The binder covers a broad surface on a helix-turn-helix protein from Micromonospora. At one end lie a proline-rich stretch near the target's N-terminus and a neighbouring loop and helix. Further along, several helices present leucines, valines and other nonpolar side chains, bordered by arginines and glutamates. The binder, a 94-residue helical miniprotein, meets this surface mainly with its first and third helices.

Target sequence: MPEAPEPPGDTFAERLDWLFRTSRDPAGRPYSVRYVATELTRRGCRISHTHLSNLRQGRAPDPRRSVVDAIAGFFGRPPAFFAEQAGSQDEGDLVHALADPHIKQVAMRLADARLSPEGHAAVVAMIEQVQRLEAAARRRRDDQRHDLERSAAGD

Starting binder sequence: SSLVEEAYENASFVAKELIKNVDDKELKKALKKSKKKIDEAYEEYEKLIKKAEEADEDELEEIDFDIQMQERLMKKRLAEFIKFVMLAAKKANS

Co-folded model of the target and the binder:
Amino acid sequence: MPEAPEPPGDTFAERLDWLFRTSRDPAGRPYSVRYVATELTRRGCRISHTHLSNLRQGRAPDPRRSVVDAIAGFFGRPPAFFAEQAGSQDEGDLVHALADPHIKQVAMRLADARLSPEGHAAVVAMIEQVQRLEAAARRRRDDQRHDLERSAAGD
Amino acid sequence: SSLVEEAYENASFVAKELIKNVDDKELKKALKKSKKKIDEAYEEYEKLIKKAEEADEDELEEIDFDIQMQERLMKKRLAEFIKFVMLAAKKANS
């Protein structure tokens, strides 16, 4: 029975390292950092193998979006694979604020002539849906952490 | 329908009404840009859902991780859009 692979992690470097450890070329061999850097450069994303190695090891700052997209493209992953936990400060603060249960009460009291009653209801529903998505994500993280702790402790 | 689909439909409805009716040039521009980011993220979400429906059991674990990452991106995009909606409402009530 194949063991479940560990999850890719939370940082750019952890996810990049995970891709290198888990990806195989058509011959079934792991990709070298040098090969990937060469192929990225050939595709128009100039990067040295030393810089790519530093990114993998977490010894370089996270790269610009164009470099992130090129790396994700090489490994066949969608653009969001490397999505950061924290975007702008405002986006992080707002997601946290939307977890507050009274935000719906504030939205329900909005008077905005530019929204129909149906539009106002859609705002409230959207807030609720974001709150439920966040709650579900927290449960998944808690379950994954518990499973990893049990695996590490059991052996 | 999923929570992501429902939220996308609600965002699309609100965007249609607000972008047409908002007078503030910078806020209208921000609403349009935010909605475009939602559209792009949702397109990728749909691709991943279809990929999962067609996938062999061996592939599903990888696709499920990608779906989770796309849901996180959708949350961020929706939260930003809600911020601009709430700002628009505050200006209307001032």

All structures and binding effects described here are inferred by computation, and none has been measured. Each round applies a pair of edits to the running best, initially the starting binder, so the outcome belongs to the pair.

What happens in round 1, when the binder's third helix receives p.Met69Val and p.Glu80Phe? The calculation strongly disfavors the pair, and the starting binder remains the running best. Met69 lies against target Ala80 and Phe81, while binder Glu80 sits near the like-charged target Glu91. The variant cannot be placed reliably, so its contacts are unknown. A shorter side chain at 69 or a newly exposed ring at 80 could be responsible.

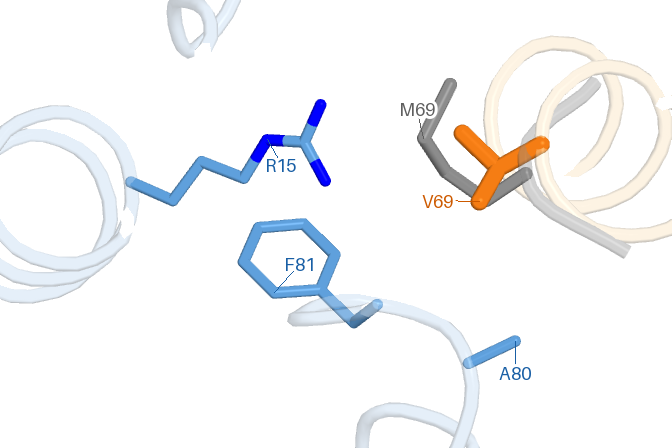
The p.Met69Val edit, laid onto the earlier design's pose near target Arg15, Ala80 and Phe81, with the old side chain gray, the new one orange and target residues blue. Throughout, dashed lines are the polar contacts of just the one model drawn; only those that persist from model to model count as bonds in the text.

How does round 2 fare with p.Glu6Trp in the first helix and p.Glu61Lys in the third? Computed binding falls steeply, and both edits are dropped. The original glutamates only graze the target, Glu6 at Gln129 and Glu61 at Pro5. Again no trustworthy pose emerges. Such light contacts do not explain the loss, although the pair does add bulk and make the binder less negative.

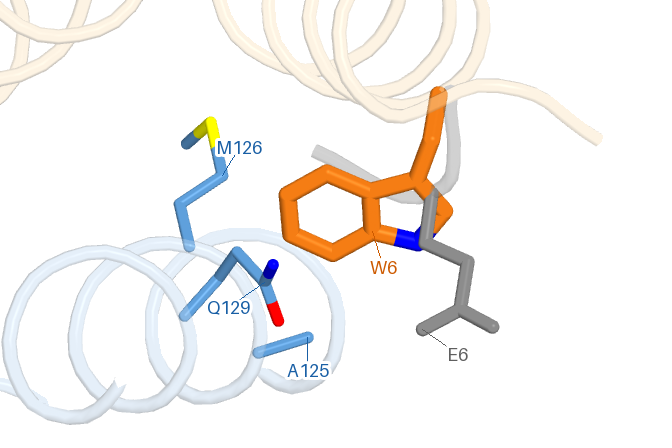
The p.Glu6Trp edit beside target Ala125, Met126 and Gln129.

Round 3 puts p.Met69Phe and p.Lys75Ile into the third helix: what follows? The pair is predicted to stabilize the complex and becomes the running best. Phe69 keeps methionine's contact with target Phe81 and reaches Pro8 and Arg15. Lys75 forms a salt bridge with target Glu134 but also lies near the positive Arg141. Ile75 gives up both interactions, stays against Leu133 and Glu134, and adds Val95. Nearby, binder Phe65 trades target Phe81 for Pro7 and Trp18. Fuller nonpolar packing plausibly outweighs the lost salt bridge.

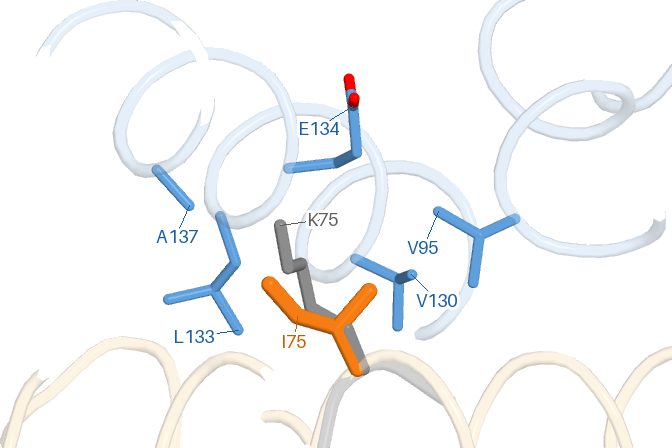
The p.Lys75Ile edit among target Val95, Val130, Leu133, Glu134 and Ala137.

What do p.Phe65Val and p.Gln68Ala, both in the third helix, do in round 4? Computed binding is about level, and the running best stands. Of phenylalanine's target partners, Pro7, Pro8 and Trp18, valine retains only Pro8. Ala68 loses glutamine's hydrogen bond to target Gln144 and scarcely reaches Arg140. These contacts appear dispensable in this design.

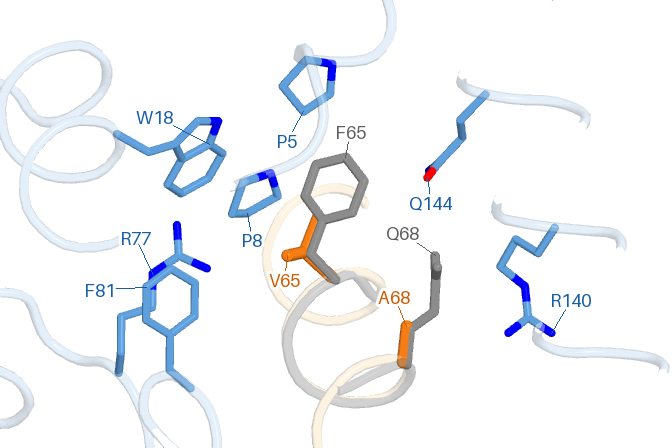
The p.Phe65Val and p.Gln68Ala edits with target Pro8, Trp18, Arg140, Gln144 and their neighbours.

And if round 5 combines p.Phe65Trp with p.Phe69Ile, a helical turn apart? The calculation shows no clear preference, so neither is kept. Trp65 touches target Pro7 and Gln144, leaving Pro8 and Trp18. Ile69 rests against target Ala80 and Phe81 but no longer reaches Pro8 or Arg15. The larger ring may compensate for the smaller neighbour, or this patch may simply accept several nonpolar arrangements.

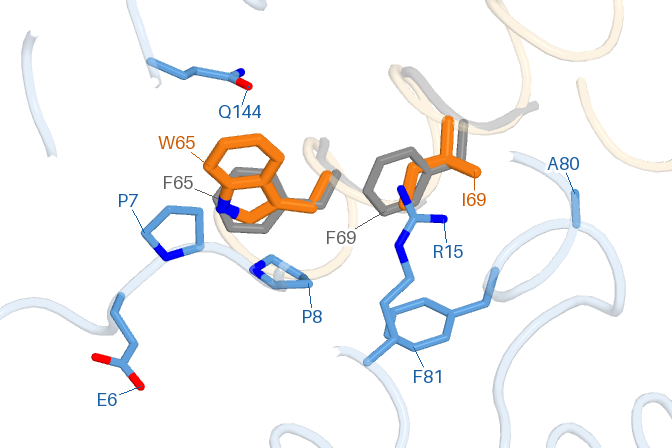
The p.Phe65Trp and p.Phe69Ile edits near target Pro7, Pro8, Arg15, Ala80, Phe81 and Gln144.

Where does round 6 lead with p.Leu18Ile in the first helix and p.Leu73Asn in the third? Predicted stability hardly moves, and the running best is unchanged. Ile18 only brushes target Leu115, which leucine contacts more fully. The polar Asn73 loses leucine's contact with target Ala80 and finds no lasting replacement. Neither of the original contacts seems essential.

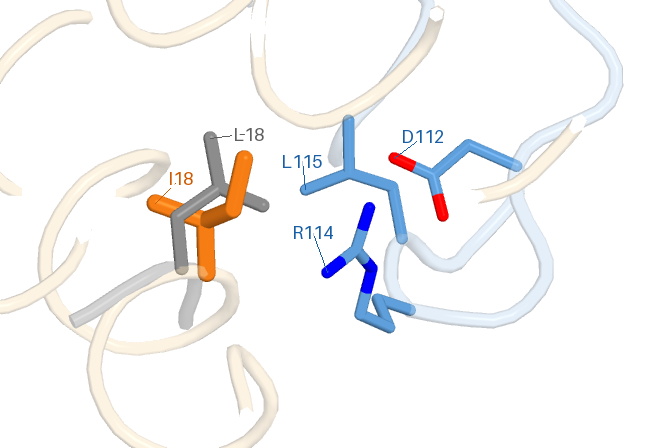
The p.Leu18Ile edit beside target Asp112, Arg114 and Leu115.

Round 7 brings p.Glu17Ala to the first helix and p.Arg77Val to the third, with what effect? Computed binding stays much the same, and the edits are set aside. Alanine cannot make the hydrogen bonds that Glu17 forms with target Ser116, and valine gives up the salt bridge from Arg77 to target Glu91. Such polar pairings may bring little net benefit because water competes for the same groups.

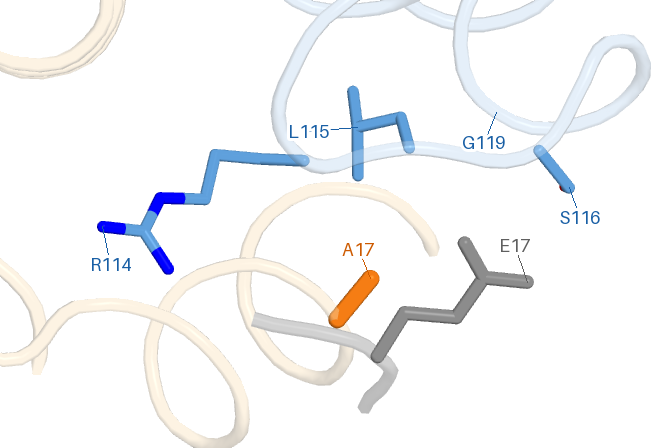
The p.Glu17Ala edit near target Arg114, Leu115, Ser116 and Gly119.

What comes of p.Gln68Glu and p.Lys90Leu, on the third helix, in round 8? Computed binding goes up, and both edits enter the running best. Like glutamine, Glu68 lies against target Arg140 and hydrogen-bonds to Gln144. Its negative charge may suit the arginine, though no salt bridge appears. Lys90 has no lasting partner, whereas Leu90 meets target Leu110. This extension of the nonpolar interface is a plausible source of the gain, but the edits are not tested separately.

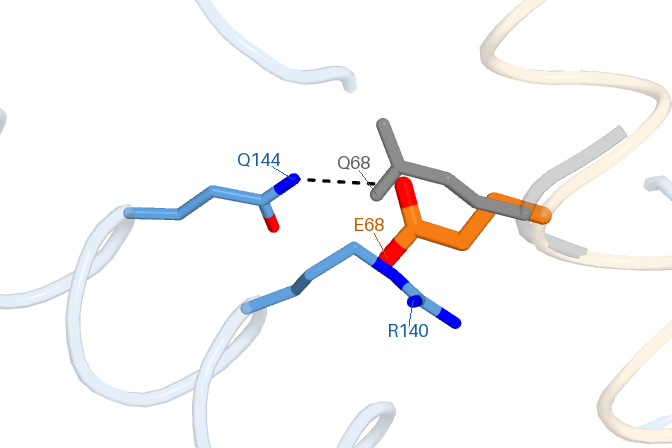
The p.Gln68Glu edit beside target Arg140 and Gln144.

How does the calculation treat round 9, with p.Phe69His and p.Lys83Val in the third helix? It disfavors them, and the round 8 design stays. Phe69 nestles among target Pro8, Arg15, Ala80 and Phe81, while the smaller, more polar histidine only skims the last three. Val83 makes faint contact with target Leu94 and Leu98, where lysine's long carbon chain rests firmly on Leu94. Looser packing at either site could explain the decline.

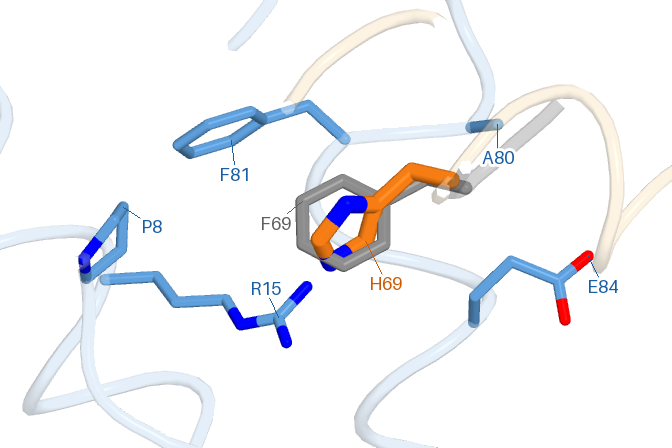
The p.Phe69His edit among target Pro8, Arg15, Ala80, Phe81 and Glu84.

In round 10, what follows from p.Asn21Glu in the first helix and p.Ala79Leu in the third? The pair is predicted to destabilize the complex and is discarded. Glu21 replaces asparagine's packing against target Arg114 with a backbone hydrogen bond. Ala79 sits against target Leu94 and Val95, while leucine leaves Leu94 and reaches Glu91 and Val130. Binder Ile75, Leu78 and Met86 also lose contacts, suggesting that extra bulk at 79 unsettles the helix.

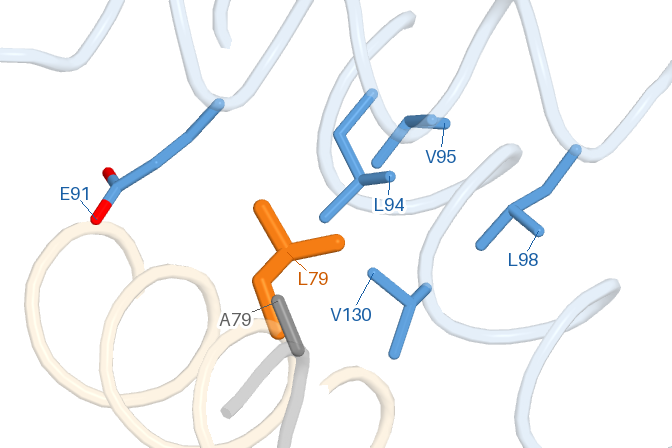
The p.Ala79Leu edit among target Glu91, Leu94, Val95, Leu98 and Val130.

What about p.Glu17Gln and p.Ala79Met, in the same two helices, in round 11? Computed binding goes down, leaving the running best in place. Gln17 preserves the hydrogen bonds to target Ser116 and adds contact with Leu115. Met79 keeps alanine's partners and reaches target Val130, but binder Ile75 again loses target Val95, and Leu78 loses target Met126. Since removing the Glu17 hydrogen bonds is tolerated in round 7, crowding at 79 is the likelier cause.

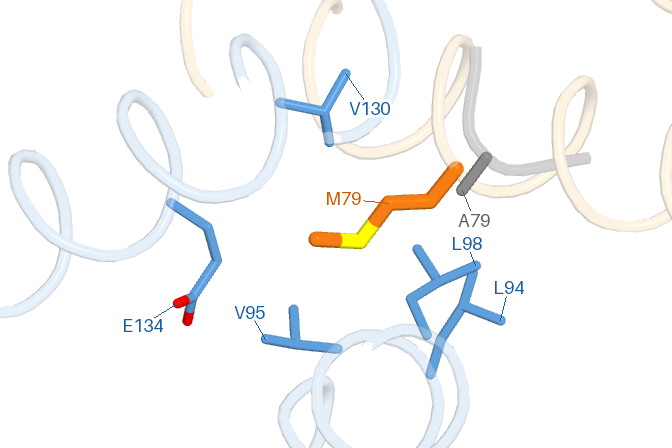
The p.Ala79Met edit among target Leu94, Val95, Leu98, Val130 and Glu134.

Round 12 pairs p.Lys20Glu in the first helix with p.Glu61Ala in the third: how does it fare? It is favored by the calculation and becomes the running best. Neither lysine nor glutamate at 20 holds a contact with the target. Ala61 touches target Pro5, as glutamate does, and binder Phe65 now reaches that proline too. A small side chain may let the proline-rich stretch settle closer, but the contacts explain little and an effect of charge remains possible.

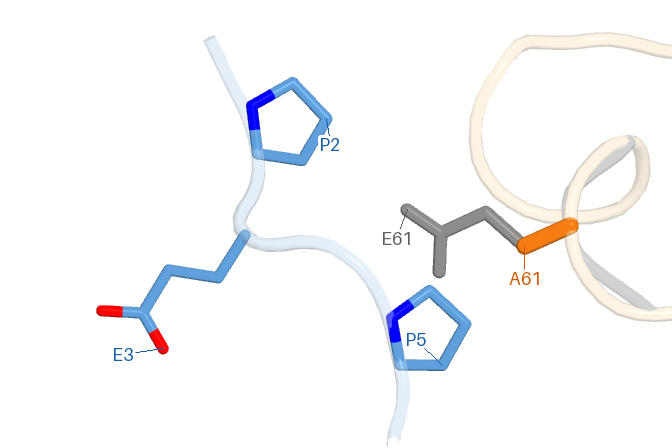
The p.Glu61Ala edit near target Pro2, Glu3 and Pro5.

What do p.Leu18Phe in the first helix and p.Phe69Leu in the third produce in round 13? A large destabilization is predicted, and neither is carried forward. Phe18 keeps leucine's contact with target Arg114 and adds Leu115. Leu69 retains target Ala80 and Phe81 but loses Pro8 and Arg15, and binder Ala61 and Phe65 lose target Pro5. Isoleucine at 69 is tolerated alongside Trp65 in round 5, so the missing ring may not be the whole explanation. Bulk at 18 could also contribute.

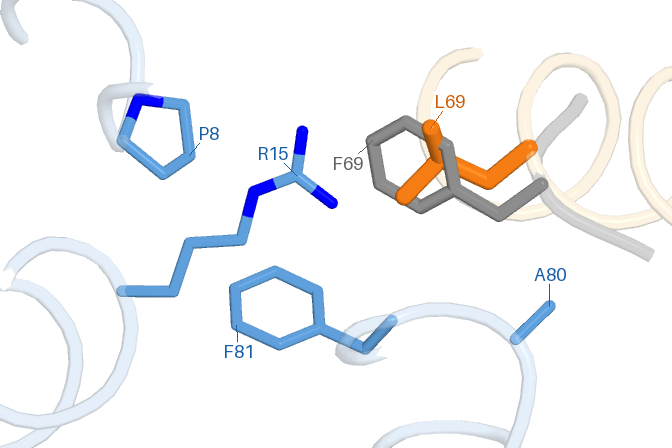
The p.Phe69Leu edit among target Pro8, Arg15, Ala80 and Phe81.

How does round 14 turn out with p.Glu6Asp in the first helix and p.Gln70Thr in the third? Computed binding is essentially unchanged, as is the running best. Asp6 keeps glutamate's charge and its glancing contact with target Gln129. Gln70 rests on target Ala80, while the shorter threonine merely brushes Ala80 and Pro78. Modest polar substitutions seem acceptable at these margins.

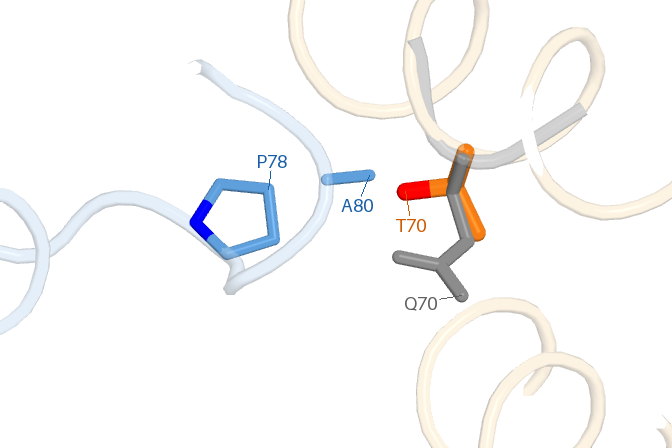
The p.Gln70Thr edit beside target Pro78 and Ala80.

What is the result of p.Phe65Met and p.Val85Leu, toward opposite ends of the third helix, in round 15? The calculation heavily disfavors them, and they are dropped. Met65 keeps target Pro8 and Trp18 but loses Pro5 and Pro7. Val85 fits against target Val123, whereas leucine leaves it and just grazes Met126. Because valine at 65 is tolerated in round 4, a poor fit at 85 is the stronger suspect, although that earlier round uses a different background.

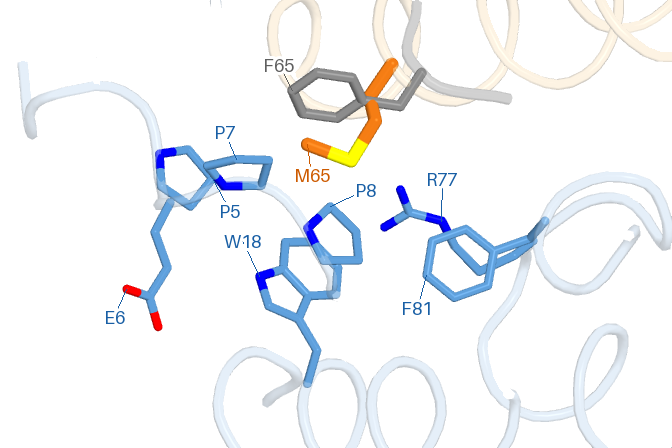
The p.Phe65Met edit near target Pro5, Pro7, Pro8, Trp18 and Phe81.

Round 16 makes p.Val14Ile in the first helix and p.Ile82Val in the third, so what changes? Predicted stability is about the same, and the running best holds. Ile14 adds target Met126 to valine's contacts with Ala122 and Val123. Val82 keeps target Leu98, Met126 and Ile127 but loses Val130. Both positions stay branched and nonpolar, and a carbon gained at one may offset a carbon lost at the other.

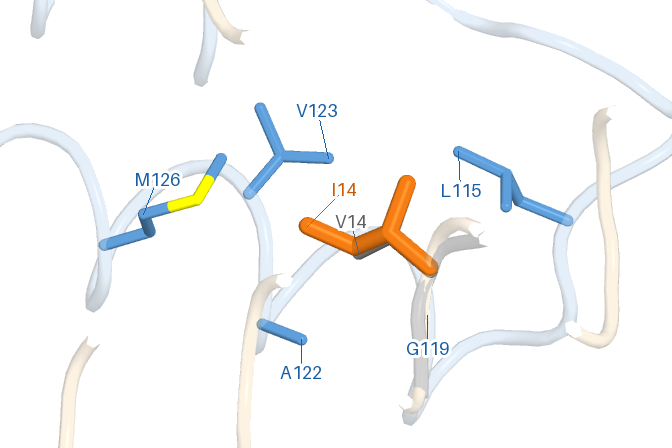
The p.Val14Ile edit among target Leu115, Gly119, Ala122, Val123 and Met126.

What happens when round 17 introduces p.Arg77Phe and p.Ala79Tyr in the third helix? Computed binding drops sharply, and the pair is rejected. Phe77 loses the salt bridge to target Glu91 and finds no partner, though a similar loss is tolerated in round 7. Tyr79 adds target Val130 to alanine's Leu94, Val95 and Leu98, while distant contacts disappear, including binder Leu48 with target Pro78. Every enlargement tried at 79 accompanies a predicted decline, which points to limited room.

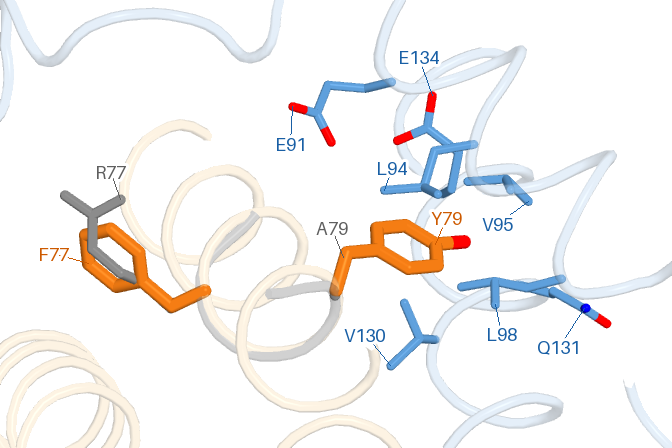
The p.Ala79Tyr and p.Arg77Phe edits with target Glu91, Leu94, Val95, Leu98 and Val130.

And what of p.Phe65Gly and p.Met86Gly, also in the third helix, in round 18? They are predicted to destabilize the complex greatly and are not kept. Gly65 loses the ring's contacts with target Pro5, Pro7, Pro8 and Trp18. Met86 lies against target Ile103, Val106 and Ala107, while glycine retains only a trace of contact with Val106. Glycine also tends to weaken helices, so lost packing and a less stable helix may both contribute.

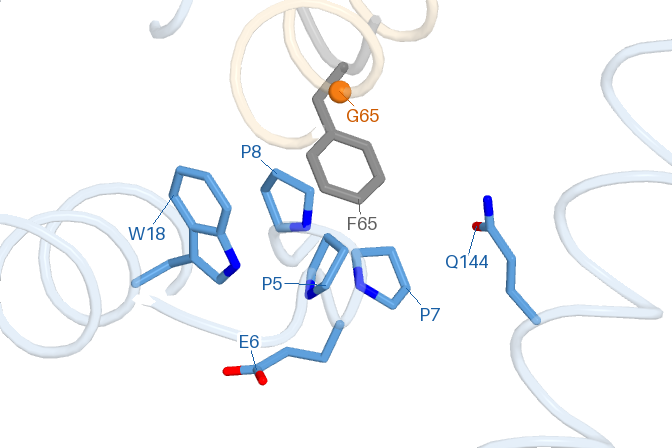
The p.Phe65Gly edit near target Pro5, Pro7, Pro8 and Trp18.

The best design overall is that of round 12, which carries p.Lys20Glu, p.Glu61Ala, p.Gln68Glu, p.Met69Phe, p.Lys75Ile and p.Lys90Leu. The calculation favors it far above the starting binder and models its interface with confidence.

Final binder sequence: SSLVEEAYENASFVAKELIENVDDKELKKALKKSKKKIDEAYEEYEKLIKKAEEADEDELAEIDFDIEFQERLMIKRLAEFIKFVMLAALKANS

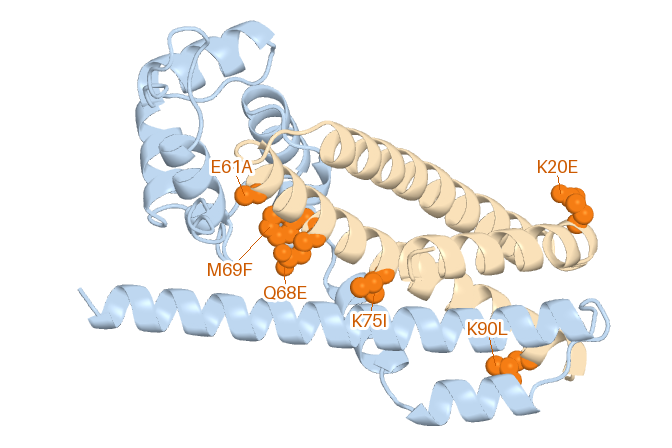
The final complex, with the target pale blue, the binder pale orange and the side chains that differ from the start shown as orange spheres.

For this target, the predictions favor a long helix with a closely fitted nonpolar face. Binder Ile75, Leu78, Ile82, Val85, Met86 and Leu90 cover the target's hydrophobic surface, including Val95, Leu98, Val106, Leu110, Val123, Met126 and Val130, with support from binder Val14. Position 79 appears to need a side chain as small as alanine. At the proline-rich end, the favored combination is alanine at 61 and phenylalanine at 65 and 69, though some other nonpolar arrangements are tolerated. Glutamate at 68 suits the neighbourhood of target Arg140 and Gln144, while the polar contacts of binder Glu17 and Arg77 seem dispensable.

The predictions argue against enlarging 79 or 85, placing histidine at 69, and stripping 65 and 86 to glycine. New aromatic rings at the peripheral positions 6, 18, 77 and 80 also appear only in strongly disfavored designs. Since every edit comes with a partner, these preferences for individual positions remain inferences.